Interviewer: The target is a short-chain dehydrogenase/reductase from Helicobacter.

Target sequence: MANSGVKMGGDSISVAITGASSGIGRALALEFAKNHKSITLHIAGRNEARLQESKEQILLCNPTAKVLLQCFDVSSEKAVKQWCENIFQSRVDIVIMNAGVAMGEEQSAAKHSEICKINALGVAFGSFYALESMSRQEVISGKRGQIVFISSIAALLALPNAPSYSASKIFVKTLGESLSVGQSEVCVTTICPGFIRTPLTQFIHPLVPQMSVESAVRKMYKVIIKGRRYYAFPWWLAFGARFYNILPFWFKRAFVRMFHTMGSL

Starting nanobody, numbered sequentially: QVQLQESGGGLVQAGGSLRLSCAASGSLSDFIIMGWYRQAPGKEREFVAAISSSGRTNYADSVKGRFTISRDNAKNTVYLQMNSLKPEDTAVYYCAVQPRSRDEGLYWGQGTQVTVSS

Here is the predicted structure of the unmutated complex.
């Protein structure tokens, strides 16, 4: 029996994060490392050099952290299955499905396919294999584990310049909410952040408000540790998106056309 | 495999300075992180300072502005310059490194005693 020194919200914790080579994933790994003296971090991404950079930064802020990395593409179900089998040889308290790509300026069919494979299918593969492994973990503090889905406010909006991205994020949101309703011993958390200033969002019009990575990650960390089932932020953007969605299609189309002349999303 | 030899400890009056050295048996380029920890009698070992392979540094809040970590790759040595020492800094100071080739575990030195008298 694995003797885990990791406890939920306690002295030790084990956390796995996909998409941890840069951006929100790296920042979230750092936030966990700053808040937990004894921590195991399983970080995953496609770029080994950038994962090594993440490991270095984690160890700099927490030299006692155990940082394990694995380089693979989440669009490969086989690779995701193998990753889950590897990391769950010991207890993993939290698995964060964060890997994703944005549309950017390219509008090719190949780019749309990549977004669907990574943002939707990669998350599905990871969540189901992680859930399967967590079902065999001991209950500690009422939980066998926690799965966290990183969706987006884009799940609530039909973005005209990023249809596959919006579709993939509603897929993730719906998957997380459905699993949450059906689970009693595995906590399922779905987070829908607003626009966050990252290299992936550099193309967004300057008038669209964006949150710093640091601020967003601090909010996400608190939500995850509290085990909340759903959180969308900022509240005013989440409210506005919900109101927008009850409007008739002709109004939404008119609004999009007006917004397009002022910039692109 | 990795051998670490600390030196430079001793007795010093409050407000004084010491420089600790940690000589490594191999190249410093083989380590992803190098650092200093300390352990006072009856207390747990605590982080003091670290320097990464890229040269980034981090310090415990209790020593920020007073301690400086550095390295000399030519001499395979990591230094801890300790200024404005306080009696609370009295402890055994340990050098620790993590090799790039291993995913877990710190290698530790034997420690050197630092005593700050009031």
């Amino acid at each position: 029996m694995a003797n885990s020194g990791v406890k939920m919200g306690g002295d030790s914790i084990s956390v796995a994060i996909t998409g941890a080579s840069s951006g929100i994933g790296r920042a979230l790994a750092l936030e966990f490392a700053k808040n937990h003296k004894s921590i195991t971090l399983h970080i995953a991404g496609r770029n080994e050099a950038r994962l090594q950079e993440s490991k270095e930064q984690i160890l700099l802020c927490n030299p006692t952290a155990k940082v394990l990395l694995q380089c693979f593409d989440v669009s490969s179900e086989k690779a995701v299955k193998q990753w889950c089998e590897n990391i769950f040889q010991s207890r993993v308290d939290i698995v964060i499905m964060n890997a994703g790509v944005a549309m950017g300026e390219e509008q090719s069919a190949a780019k749309h396919s990549e977004i669907c494979k990574i943002n939707a299918l990669g998350v599905a593969f990871g969540s189901f294999y992680a859930l399967e492994s967590m079902s065999r973990q001991e209950v500690i503090s009422g939980k066998r584990g926690q799965i966290v889905f990183i969706s987006s406010i884009a799940a609530l909006l039909a973005l005209p310049n990023a249809p596959s991205y919006s579709a993939s994020k509603i897929f993730v949101k719906t998957l997380g909410e459905s699993l949450s309703v059906g689970q009693s011993e595995v906590c399922v958390t779905t987070i829908c952040p607003g626009f966050i200033r990252t290299p992936l969002t550099q193309f967004i019009h300057p008038l669209v408000p964006q949150m710093s990575v640091e601020s967003a990650v601090r909010k996400m960390y608190k939500v995850i540790i509290k085990g909340r089932r759903y959180y969308a932020f900022p509240w005013w953007l989440a409210f506005g998106a919900r109101f927008y969605n009850i409007l008739p299609f002709w109004f939404k189309r008119a609004f999009v056309r007006m917004f397009h002349t002022m910039g692109s999303l | 495999q990795v051998q670490l030899q600390e030196s430079g400890g001793g007795l010093v009056q409050a407000g004084g300075s010491l420089r600790l050295s940690c000589a490594a048996s191999g190249s410093l380029s083989d380590f992803i992180i190098m650092g200093w920890y300390r352990q006072a009698p009856g207390k747990e070992r605590e982080f003091v300072a670290a320097i990464s392979s890229s040269g980034r540094t981090n310090y415990a809040d209790s020593v920020k502005g007073r301690f400086t970590i550095s390295r000399d790759n030519a001499k395979n040595t990591v230094y801890l310059q300790m200024n404005s020492l306080k009696p609370e800094d009295t402890a055994v100071y340990y050098c620790a490194v993590q090799p790039r080739s291993r995913d877990e575990g710190l290698y530790w030195g034997q420690g050197t005693q630092v005593t700050v008298s009031s």

Designer: Every structure and binding outcome here is computed rather than measured.

Interviewer: Is binding lower or higher after the binder mutation I51→V, in CDR2?

Designer: Higher, by prediction. Both side chains only graze target L60, but binder R100 gains a hydrogen bond to target Q52. The smaller valine may act indirectly, letting the loops settle differently. V51 is carried forward.

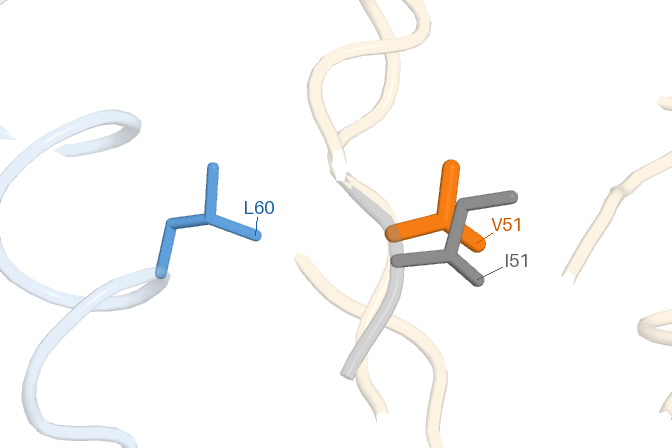
I51→V beside target L60, with the old side chain gray, the new one orange and target residues blue. Each close-up shows one of several predicted models, with close polar atoms joined by dashes; the text follows the consensus of the predictions, so the two can differ.

Interviewer: Following R56→G in CDR2 and D103→P in CDR3, how does the binder compare with the running best?

Designer: It is predicted to bind far worse. R56 lies against target Q57 and L60, whereas glycine hardly reaches L60. P103 loses the aspartate's contact with target L68. Binder Y37 also leaves target P63, and the R100 hydrogen bond disappears. Either mutation could be responsible.

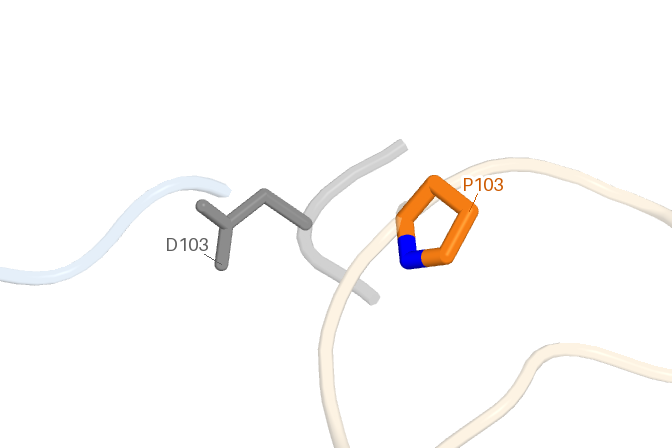
D103→P, with the old binder overlaid on the new pose and no target residue near enough to draw.

Interviewer: Is S54→Y in CDR2 with R102→D in CDR3 an upgrade?

Designer: No, it's a large predicted downgrade, with no reliable placement on the target. In the running best, S54 hydrogen-bonds to target E56 and R102 brushes target K55. Tyrosine may be too bulky for the serine's role, but the charge reversal could also matter.

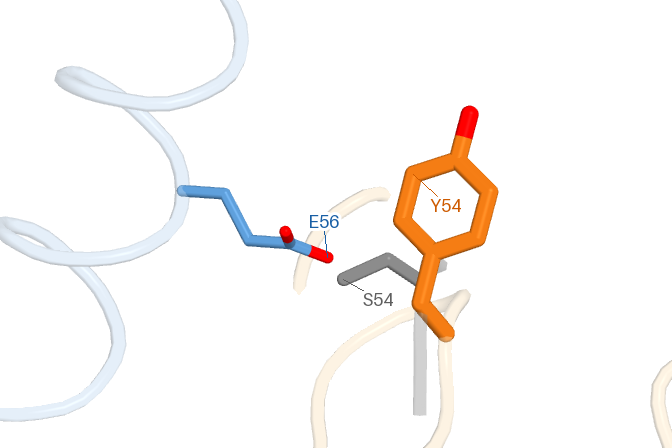
S54→Y with target E56.

Interviewer: Verdict on D103→P alone?

Designer: Strongly detrimental in the prediction. D103 rests on target L68, while the proline design has no dependable binding arrangement. Proline restricts the backbone, which this version of CDR3 may not accommodate.

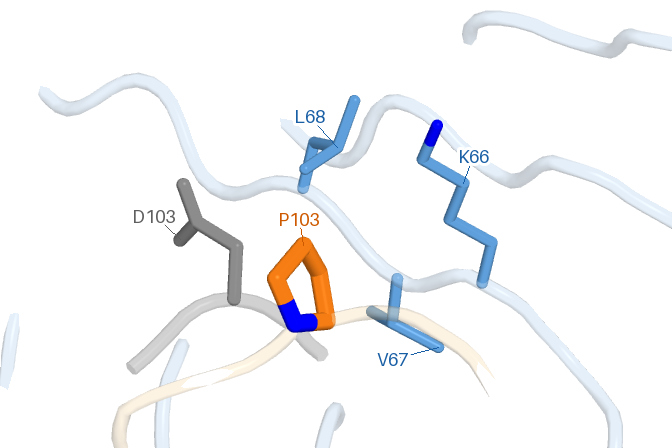
D103→P with target K66, V67 and L68.

Interviewer: Describe how the design with S53→R in CDR2 and D103→G binds, compared with the running best.

Designer: Much more weakly, as modelled. Arginine gives up the serine's hydrogen bond to target E56, and glycine loses the contact with target L68. Binder L106 picks up target P63, apparently too little to offset losses in both loops.

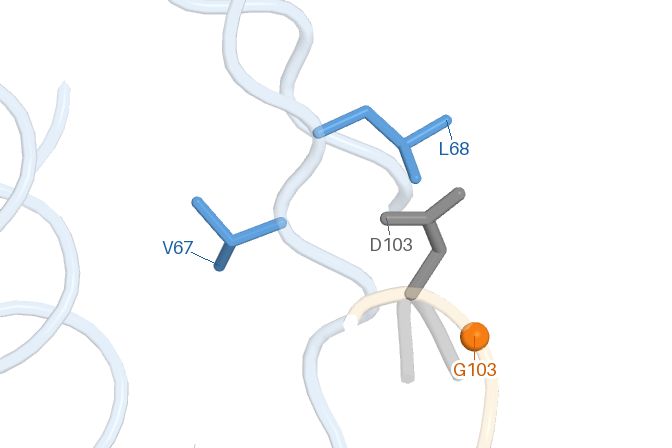
D103→G with target V67 and L68.

Interviewer: Does I32→L in CDR1 with D103→S make a weaker or stronger partner?

Designer: Weaker, the prediction suggests. I32 touches target K55, E56 and L59, and leucine drops L59. S103 keeps target L68 and adds a backbone hydrogen bond with V67, but binder R100 loses target Q52. Isoleucine's branching may fit the helix better, though the mutations can't be separated.

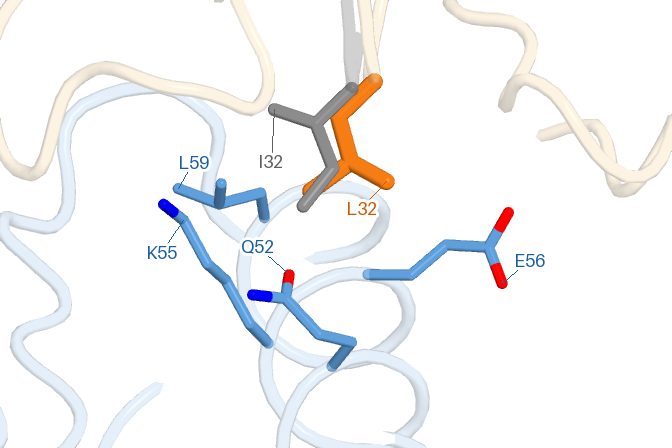
I32→L with target Q52, K55, E56 and L59.

Interviewer: Is binding lower or higher after S53→R alone?

Designer: Predicted binding is lower. The serine's hydrogen bond to target E56 gives way to a glancing contact, the binder shifts, and its Y37 leaves target P63. Placing a positive charge near a glutamate doesn't guarantee a salt bridge.

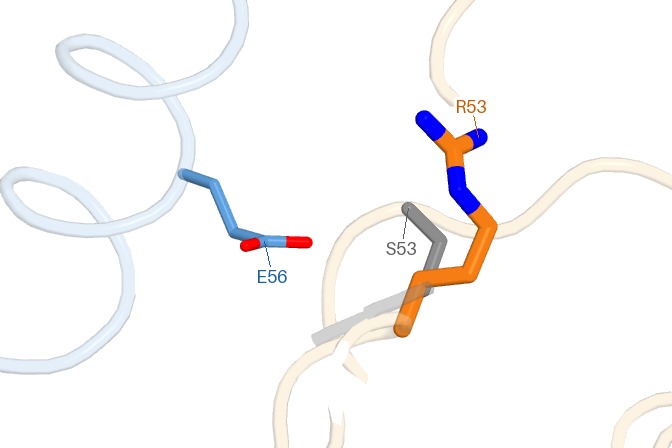
S53→R with target E56.

Interviewer: Following E104→D in CDR3, how does the binder compare?

Designer: It is expected to bind comparably. The shorter acid loses the salt bridge to target K66, and binder Q98 leaves target L59. Meanwhile, binder D103 meets K66 and L106 meets target P63, which may compensate. The running best keeps E104.

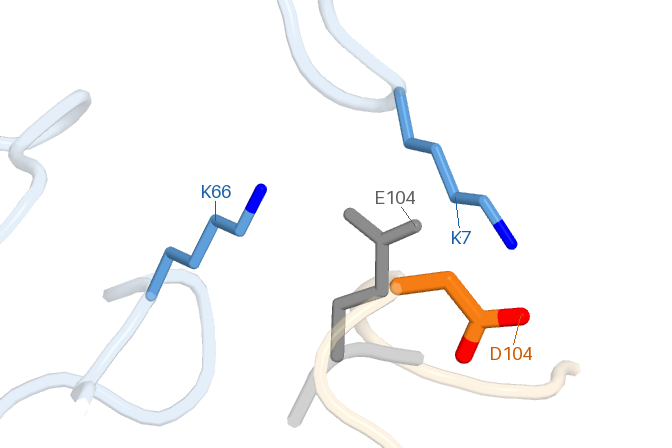
E104→D with target K7 and K66.

Interviewer: Is I33→G in CDR1 with L106→Y in CDR3 an upgrade?

Designer: No, the computed result is a steep downgrade, without a trustworthy complex. I33 covers target L59 and L60, while L106 only skims target P63. Stripping a hydrophobic side chain from those leucines is a plausible cause, although the tyrosine may contribute.

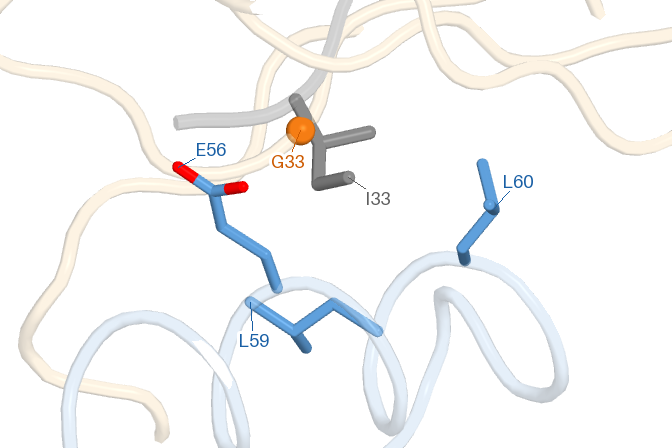
I33→G overlaid on the earlier pose, with target E56, L59 and L60.

Interviewer: Verdict on R56→I with N58→W, both in CDR2?

Designer: Predicted to be highly detrimental, with no convincing fit. R56 contacts target Q57 and L60, and N58 both touches L60 and hydrogen-bonds to its backbone. Hydrophobic groups might seem suited to a leucine, but tryptophan probably can't reproduce that bond in the same space.

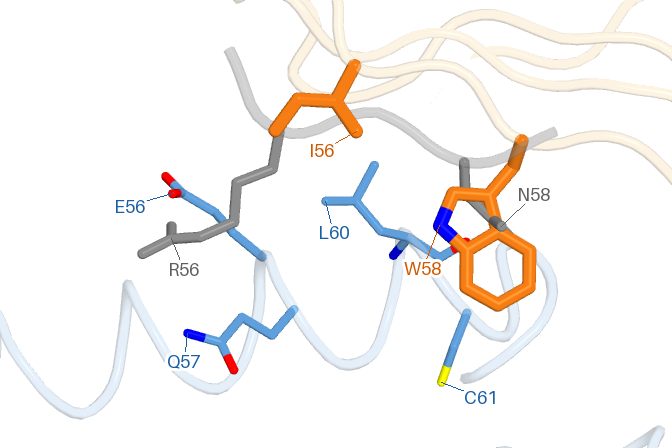
N58→W and R56→I with target E56, Q57, L60 and C61.

Interviewer: Describe how the design with Q98→R and D103→P, both in CDR3, binds.

Designer: More tightly than the running best, by prediction. R98 keeps the glutamine's contact with target L59 and adds hydrogen bonds to the backbone of P63 and A65. Arginine's length and hydrogen-bond donors suit such exposed carbonyls. P103 now sits against target K66 as well as L68, and binder L106 against P63 and T64, although R100 loses target Q52. Since the proline fares badly alone, R98 seems to supply an anchor that makes it workable. Both are carried forward.

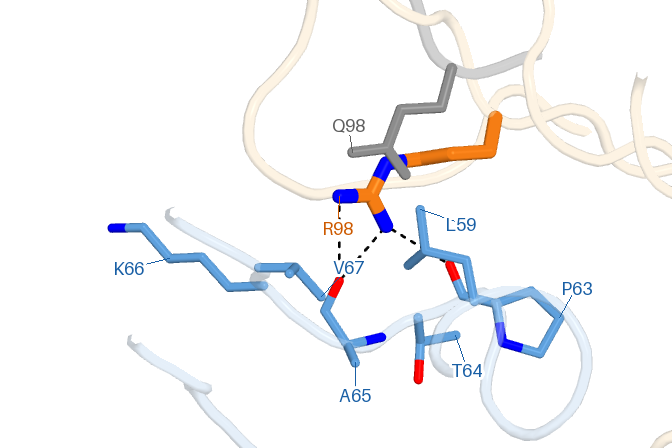
Q98→R with target L59 and P63 through V67.

Interviewer: Does S54→Y with R100→Y in CDR3 make a weaker or stronger partner?

Designer: Far weaker, it appears from a prediction that finds no settled position. S54 bonds to target E56 through both backbone and side chain, while R100 only grazes target K55. Tyrosine at binder position 54 is again suspect, though again it has company.

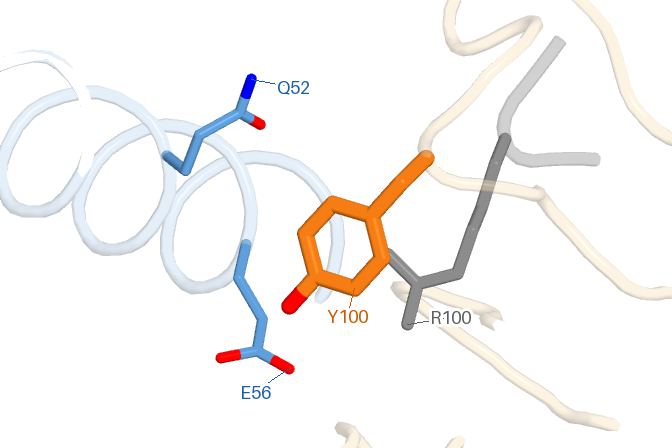
R100→Y with target Q52 and E56.

Interviewer: Is binding lower or higher after S52→K and R56→G in CDR2?

Designer: Much lower in the model, which can't place the binder reliably. S52 nestles against target E56, while R56 now only brushes E56, Q57 and L60. Lysine offers a complementary charge but may be too long for this spot.

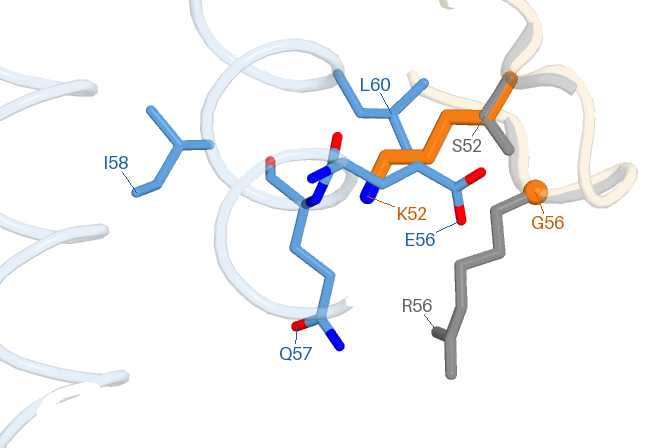
S52→K and R56→G overlaid on the earlier pose, with target E56, Q57, I58 and L60.

Interviewer: Following S53→R with R56→G, how does the binder compare?

Designer: It is predicted to bind better. The contacts don't explain why: R53 gives up the hydrogen bond to target E56, and G56 barely meets target L60. Perhaps removing one arginine makes another tolerable nearby, or the altered CDR3 changes what CDR2 can accept. Both mutations join the running best.

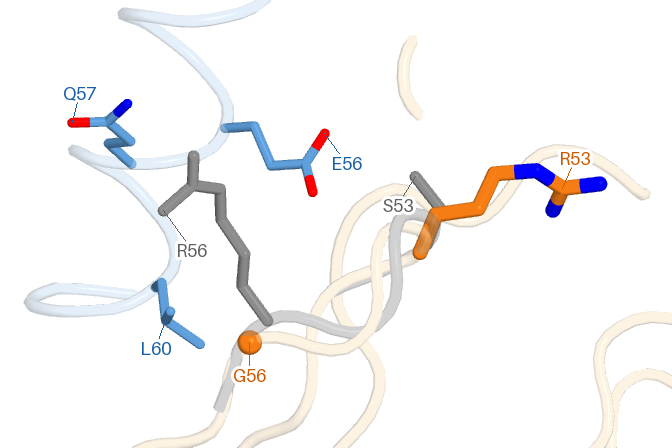
R56→G and S53→R with target E56, Q57 and L60.

Interviewer: Is T57→W in CDR2 with E104→Q an upgrade?

Designer: No, it's a predicted downgrade. Tryptophan, like threonine, scarcely touches target L60. Glutamine stays against target K66 but can't form the salt bridge. That could matter, yet E104→D loses the same bridge at no clear cost, so the tryptophan may share the blame.

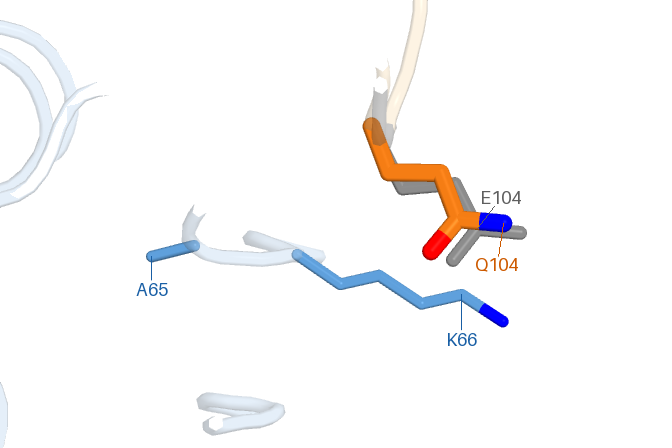
E104→Q with target A65 and K66.

Interviewer: Verdict on I33→E with S54→I?

Designer: Severely detrimental, as computed, with no credible docking. I33 lies on target L59, L60 and P63, a nonpolar patch ill-suited to a charge. Isoleucine also lacks the hydroxyl that S54 offers target E56. Either change could be enough.

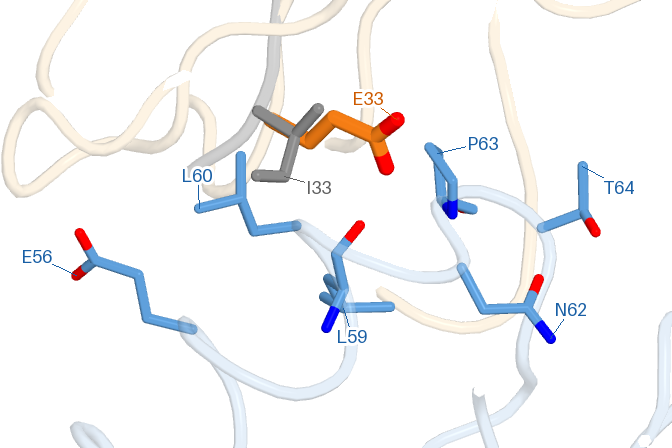
I33→E overlaid on the earlier pose, with target E56, L59, L60 and N62 through T64.

Interviewer: Describe how the design with R53→S and G105→N in CDR3 binds.

Designer: Far more weakly, by prediction, and its placement is uncertain. R53 only skims target E56 and G105 has no lasting target contact, so direct contacts explain little. Glycine may permit a bend that CDR3 needs, or serine may no longer suit CDR2 alongside G56.

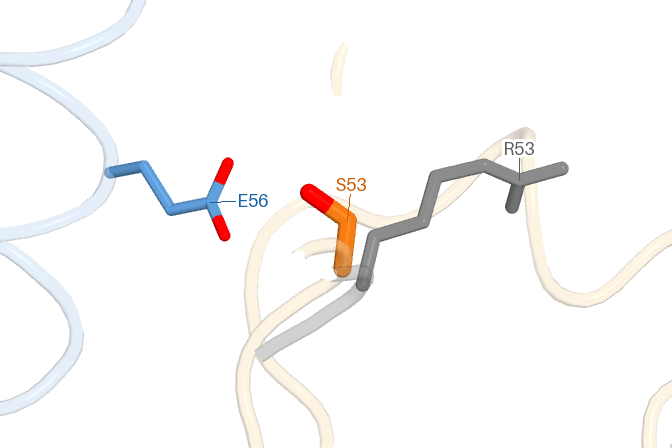
R53→S overlaid on the earlier pose, with target E56.

Interviewer: Which design is best overall?

Designer: The one carrying I51→V, S53→R, R56→G, Q98→R and D103→P. It is predicted to bind far better than the start, with a confidently modelled interface.

Its sequence: QVQLQESGGGLVQAGGSLRLSCAASGSLSDFIIMGWYRQAPGKEREFVAAVSRSGGTNYADSVKGRFTISRDNAKNTVYLQMNSLKPEDTAVYYCAVRPRSRPEGLYWGQGTQVTVSS

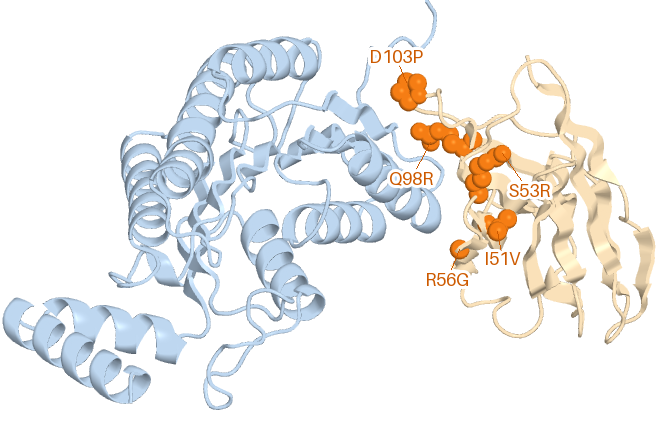
The whole final complex, with the target pale blue, the binder pale orange and side chains that differ from the start as orange spheres.

Interviewer: What does this target want from a binder?

Designer: The predictions favor hydrophobic cover for the target's helix and adjoining loop: binder I32 against K55, E56 and L59, I33 on L59, L60 and P63, and F47 and L106 on P63. They favor small polar side chains nearby, with binder S52 and S54 hydrogen-bonding to target E56, and N58 to the backbone of L60.

In CDR3, they favor a long donor, R98, reaching the backbone of target P63 and A65. With that in place, binder P103 fits against the target strand at V67 and L68. Binder R100 bonds to target Q52 and K55, and E104 pairs with K66, although that salt bridge seems replaceable.

They argue against bulk at binder positions 52, 54 and 58, and against glycine or charge at 33, though all that evidence comes from paired mutations. They also favor keeping combinations intact: P103 and R53 each lower predicted binding when introduced alone, yet both belong to the best design.